Designing a nanobody against a putative quinol monooxygenase

The site on this putative quinol monooxygenase from Mucilaginibacter poses a mixed chemical problem. Its largely helical surface sets nonpolar side chains beside acidic ones, so a binder has to cover the first kind without stripping water from the second and offering nothing in return. All structures and binding effects described here are computed, not measured.

The target sequence is: MTNQVQYTTEFTIVDGKIEDFKKIMHSIIESVKEKEQDMSAYQVYLNAEENKAFIVEWFKNSEAILIHLANVGPLFPELLAIAPAVRLEVFGNLTKEAEEALKSIGAQIFKYHEGFIRGDV

The starting nanobody is: QVQLVESGGGLVQAGGSLRLSCGASGTTSDIASMGWYRQASGKQRELVASIIGDFLIIYADSVKGRFTISRDNAKNTVYLQMNSLKPEDTAVYYCKAIAAVGGGRAAYWGQGTQVTVSS

Computed backbone of the complex, before any changes:
Amino acid sequence: MTNQVQYTTEFTIVDGKIEDFKKIMHSIIESVKEKEQDMSAYQVYLNAEENKAFIVEWFKNSEAILIHLANVGPLFPELLAIAPAVRLEVFGNLTKEAEEALKSIGAQIFKYHEGFIRGDV
Amino acid sequence: QVQLVESGGGLVQAGGSLRLSCGASGTTSDIASMGWYRQASGKQRELVASIIGDFLIIYADSVKGRFTISRDNAKNTVYLQMNSLKPEDTAVYYCKAIAAVGGGRAAYWGQGTQVTVSS
Repeated sequence: MTNQVQYTTEFTIVDGKIEDFKKIMHSIIESVKEKEQDMSAYQVYLNAEENKAFIVEWFKNSEAILIHLANVGPLFPELLAIAPAVRLEVFGNLTKEAEEALKSIGAQIFKYHEGFIRGDV
Repeated sequence: QVQLVESGGGLVQAGGSLRLSCGASGTTSDIASMGWYRQASGKQRELVASIIGDFLIIYADSVKGRFTISRDNAKNTVYLQMNSLKPEDTAVYYCKAIAAVGGGRAAYWGQGTQVTVSS
């Protein structure tokens, strides 16, 4: 899948705000399930002892990213207030529009070089 | 299911201004982004500016500070105000929309409007 894009975000959750973070993330996950059919995966991982979280997202293509940003972008200020993003990394080959949009919100972009995805996983 | 109609192109002297309009019709409820691309003769089509939801506005480096993209309150029309025009801005300008329709993405393009900037 040459157009697939992986998107990862690392958060540091403000002390005492893990339950608020879970609530916001649940709301986002439900919206994405309903509205974003080209989001292949949306997964939230927690390390509660260290107040850390990762979100791992798989998009079928760059247009799916634009749809995602339009859908959930307005919620980012509330989320970042309780869980600042310390890293946003994007892996794949992007259209210029998606690349510029992601750079404007602080993403570091890594273009595909070499590898494979095993079938039927 | 989305139709895009551009207007506002024409001939203008260097240093002048033009305002492009793009109206969207049809099934417009799920438009995620609207923006402008341009294609100069013999070159590839390139991004000029885009509005993504109620979240982001982006510009190509070559037009920052000179061009302004905006949207009316109905969110079905996007504008490109082009100031301080240069001969290198000469191109066919295309409106583009990305919509989440029917469980997938759909990219829609207008037919384009010619902008010619004379020195």

Numbering runs sequentially along each chain, without an antibody numbering scheme. Each candidate is built on the current lead, the best design so far, and all substitutions are in the binder.

The CDR2 substitution L56Q is predicted to weaken binding to the target. Leucine lies against target A101 and I105, whereas glutamine keeps A101, leaves I105 and hydrogen-bonds to target S104. The new bond probably does not repay the lost nonpolar contact, and the starting design remains the current lead.

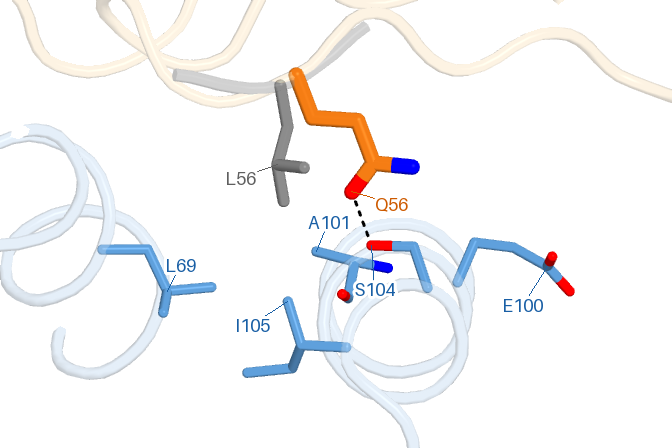
L56Q near target A101, S104 and I105, with the old side chain gray, the new one orange and target residues blue. Each close-up shows one of several predicted models, with close polar atoms joined by dashes; the text goes by what most predictions agree on, which may be fewer bonds.

With S50V and F55S in CDR2, predicted binding comes out far weaker than for the current lead. Binder S50 normally hydrogen-bonds to target E97, and F55 covers target L69, G73, F76 and I105. The pair removes both that hydroxyl and that ring, and no reliable pose emerges. Either loss could be responsible.

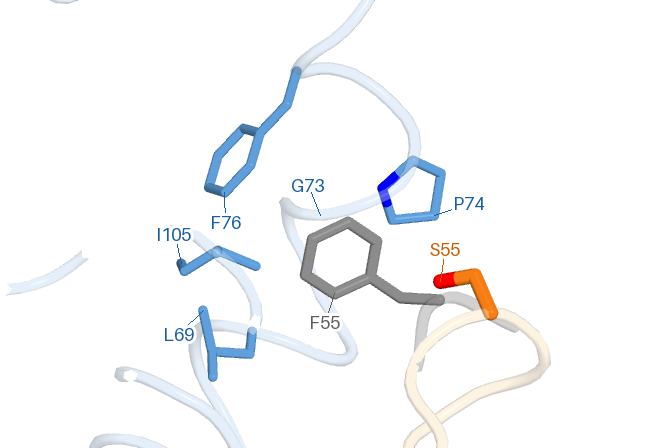
F55S, laid onto the earlier pose, near target L69, G73, F76 and I105.

Once F55L is in the sequence, affinity is expected to be lower. Of the ring's target partners, leucine retains only G73. Being hydrophobic is apparently not enough here, since the patch seems to need the reach of a broad aromatic side chain.

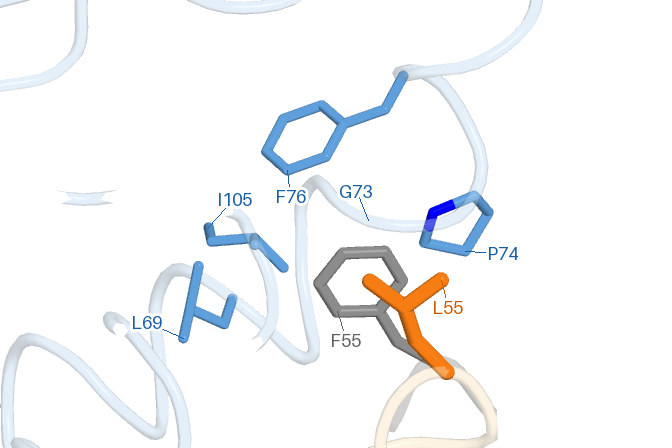
F55L near target L69, G73, F76 and I105.

If S33I in CDR1 and S50N in CDR2 are made, predicted binding is much poorer. Both serines hydrogen-bond to target E97 in the current lead, and their replacement leaves no dependable pose. Larger side chains may crowd the carboxylate, and isoleucine has no donor to offer it.

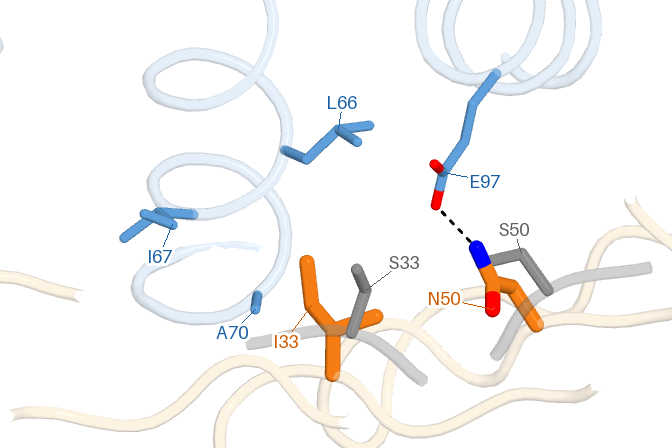
S33I and S50N near target L66, I67, A70 and E97.

Together, I58H in CDR2 and K96R in CDR3 are predicted to weaken binding greatly. Isoleucine meets target E97, E100 and A101, but histidine keeps only E100. Arginine forms a salt bridge with target E97, which the lysine only grazed. Meanwhile, binder F55 slips from target L69, F76 and I105 toward P74. The salt bridge seemingly cannot offset the lost packing, although the two substitutions cannot be judged separately.

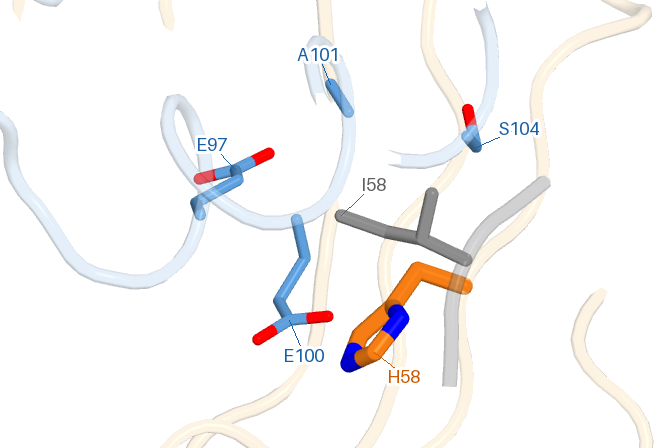
I58H near target E97, E100, A101 and S104.

With R105L in CDR3, computed binding comes out weaker than for the current lead. Arginine rests against target E63, while leucine meets target K35, I67 and N71 and makes a backbone hydrogen bond with K35. The pose shifts: binder A32 moves from target I67 to A70, and binder S33 loses its bond to target E97. This rearrangement may cost more than the new contacts return.

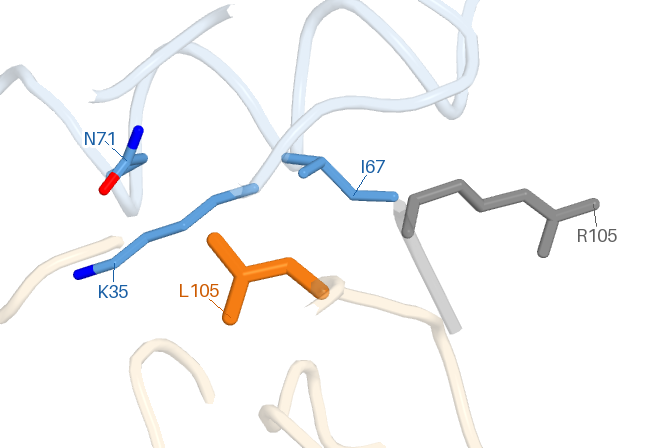
R105L near target K35, I67 and N71, with the old binder laid onto the new pose.

Once A32L is in CDR1, affinity is expected to be much lower. Alanine's methyl group sits against target I67, and with leucine the complex cannot be modelled with confidence. There is probably too little room for a larger group.

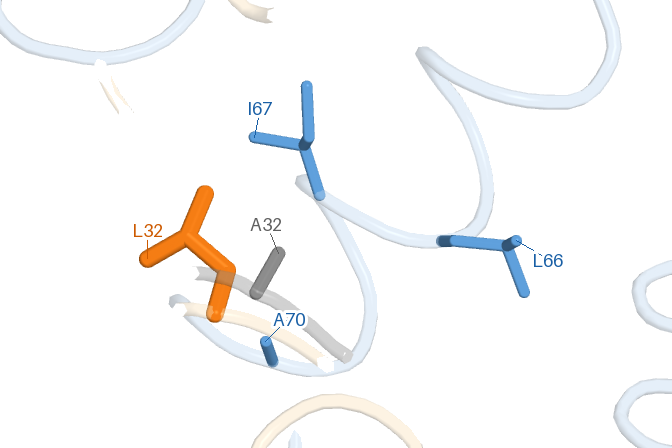
A32L, laid onto the earlier pose, near target L66, I67 and A70.

If A32S is made, predicted binding is poorer. Serine still touches target I67, but binder S33 loses its bond to target E97, and framework residue L47 parts from target K96. Taken with the leucine result, this suggests that position 32 suits a side chain both small and nonpolar.

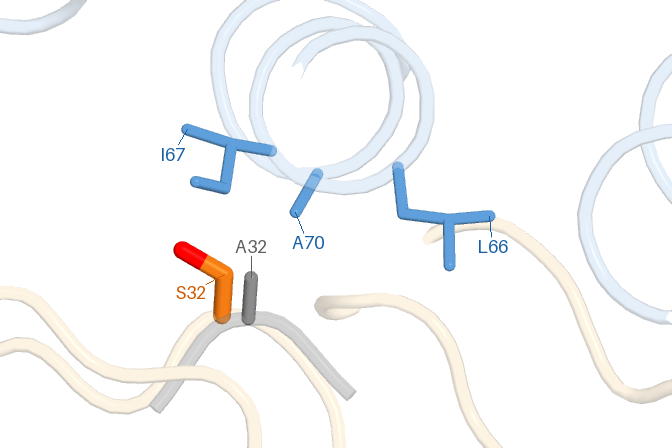
A32S near target L66, I67 and A70.

Together, I52T in CDR2 and G104R in CDR3 are predicted to weaken binding sharply. Binder I52 nestles among target L66, L69 and A70, while G104 only brushes target D38. No trustworthy pose results. Threonine may underfill the nonpolar patch, or arginine may disturb a loop that relies on glycine's flexibility.

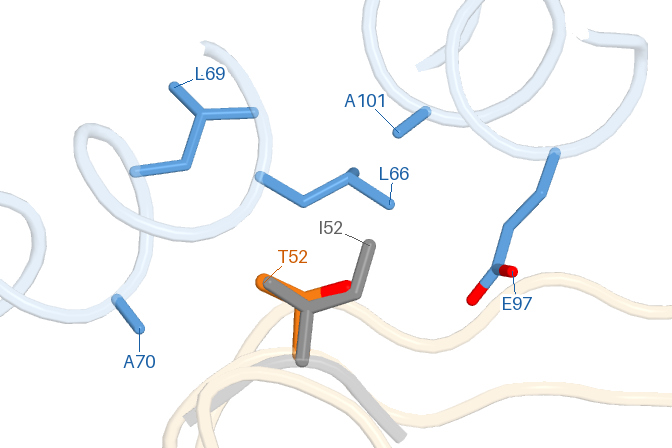
I52T near target L66, L69 and A70.

With I52M alone, predicted binding comes out far weaker than for the current lead, again without a credible pose. Methionine is nonpolar, but longer, unbranched and more flexible. The surface formed by target L66, L69 and A70 therefore seems to select for isoleucine's shape.

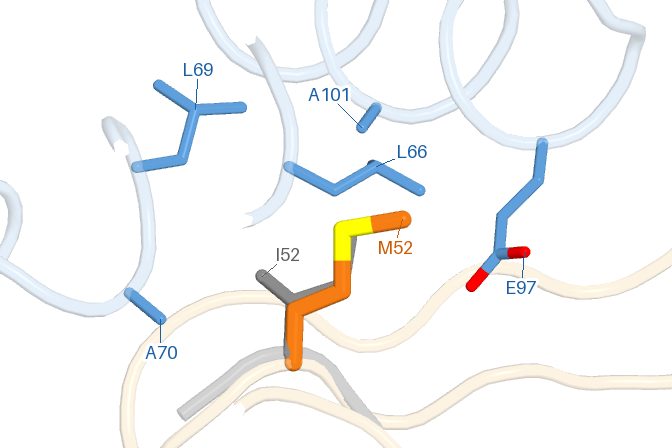
I52M, laid onto the earlier pose, near target L66, L69 and A70.

Once F55W in CDR2 and I98L in CDR3 are in the sequence, affinity is expected to be higher. Tryptophan keeps phenylalanine's contacts with target L69, G73, F76 and I105 and adds a hydrogen bond to the L69 backbone, as its ring NH allows. Leucine keeps target E63 and I67 and also reaches L66. Binder S33 loses its bond to target E97, but fuller packing and the new bond plausibly outweigh this. Neither substitution can be credited alone, and both are carried into the new current lead.

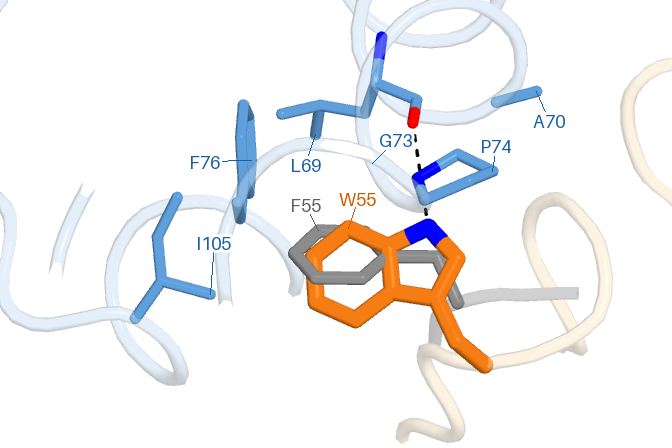
F55W near target L69, G73, F76 and I105.

If S50N is made by itself, predicted binding is much poorer. Asparagine still hydrogen-bonds to target E97, but it lacks serine's close packing there, and binder L47 also loses touch with E97. Every candidate that enlarges position 50 so far fares badly, which suggests that a donor here must also be compact.

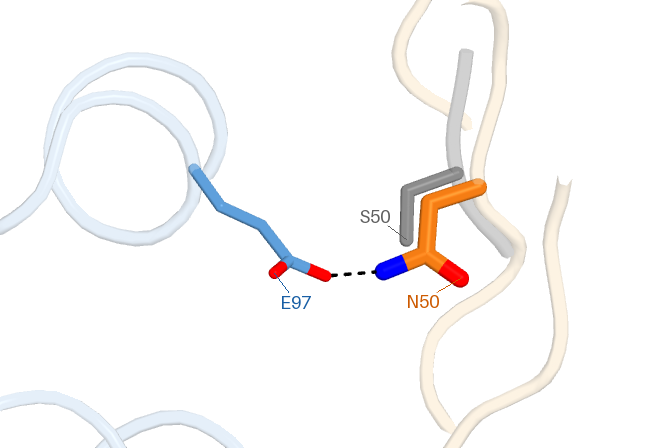
S50N near target E97.

The CDR3 substitution R105S is predicted to strengthen binding. In the current lead, arginine touches target D38, E63 and I67, with a salt bridge to D38 and a hydrogen bond to target N61. Serine only skims D38, E63 and I67, and binder L98 loses target I67, so the contacts do not explain the gain. A small polar residue may be easier to accommodate than either arginine or leucine. This candidate becomes the current lead.

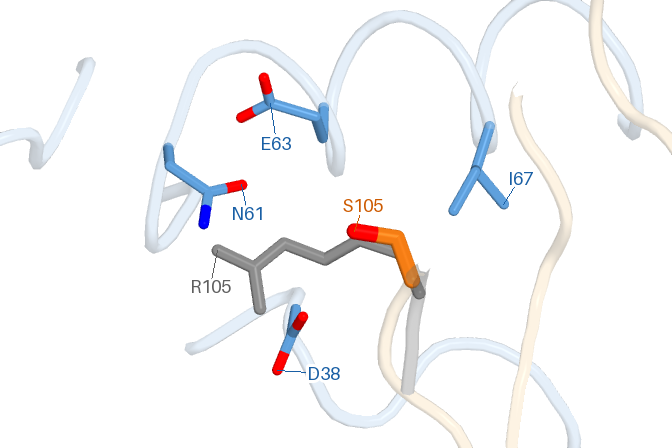
R105S near target D38, N61, E63 and I67.

With M34Y in CDR1, predicted binding comes out about equal to that of the current lead. Neither methionine nor tyrosine makes lasting contact with the target, which probably explains the indifference. The substitution is not kept.

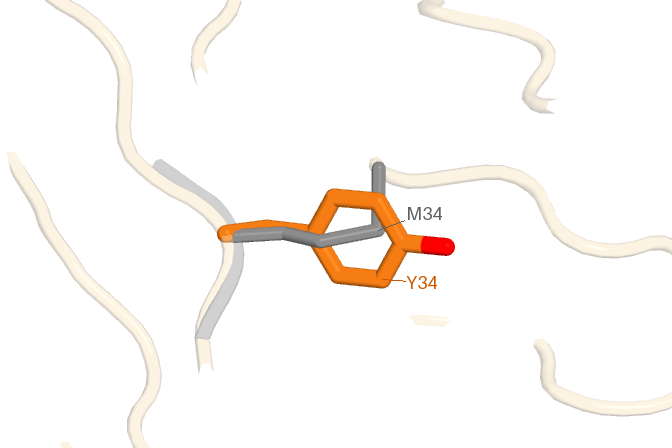
M34Y, with no target residue close enough to be drawn.

Once L56A is in CDR2, affinity is expected to be lower. Alanine gives up leucine's contacts with target A101 and I105, and binder I58 also loses A101. As with glutamine, the likely cost is reduced nonpolar cover on this helix.

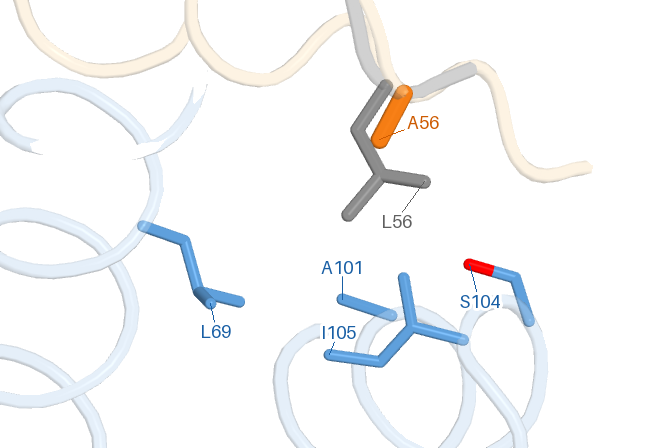
L56A near target A101 and I105.

If M34Y in CDR1 and A100T in CDR3 are made, binding is likely to be comparable. Tyrosine again stays clear of the target. Alanine rests on target I67, whereas threonine only grazes it and target K35. Binder L98 regains I67 while binder L47 loses target K96, so the small changes may cancel. Neither substitution is kept.

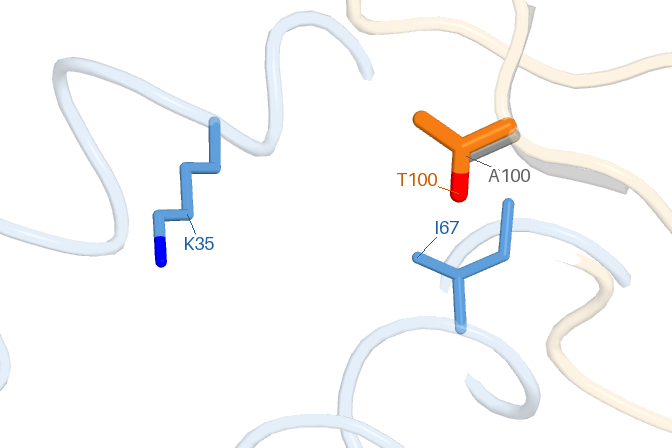
A100T near target K35 and I67.

The best design overall carries F55W, I98L and R105S, and is predicted to bind more strongly than the starting nanobody. Its interface is modelled with confidence, with binder S33 again hydrogen-bonded to target E97 and binder K96 forming a salt bridge to the same glutamate.

The final sequence is: QVQLVESGGGLVQAGGSLRLSCGASGTTSDIASMGWYRQASGKQRELVASIIGDWLIIYADSVKGRFTISRDNAKNTVYLQMNSLKPEDTAVYYCKALAAVGGGSAAYWGQGTQVTVSS

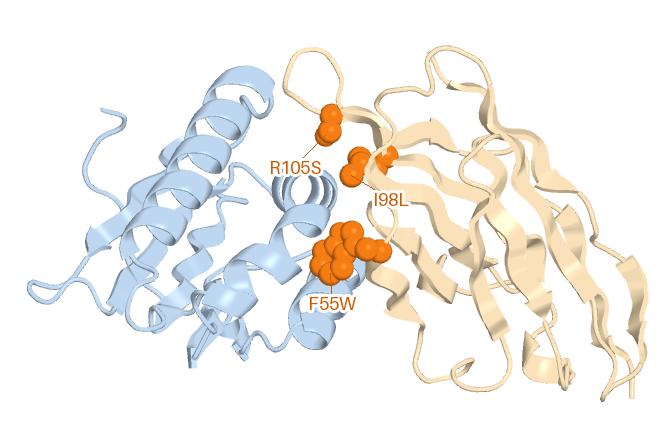
The final complex, with the target pale blue, the binder pale orange and side chains that differ from the start shown as orange spheres.

The predictions favor a binder that fits the nonpolar face of these helices closely, with CDR2 carrying much of the interface. They favor a large aromatic at binder position 55 over target L69, G73, F76 and I105, isoleucine at 52 against target L66, L69 and A70, and leucine at 56 against target A101 and I105. Alanine suits binder position 32 beside target I67. Isoleucine at binder 58 and leucine at 98 belong to the preferred design, though neither position is tested alone.

Around target E97, the predictions favor keeping the binder's polar cluster of S33, Y37, S50 and K96, with the clearest evidence for serine at 50. Serine is also preferred at binder 105. They disfavor extra bulk at binder positions 32 and 50, a different shape at 52, shorter side chains at 55 and 56, and trading well-fitted nonpolar contact for a new hydrogen bond or salt bridge.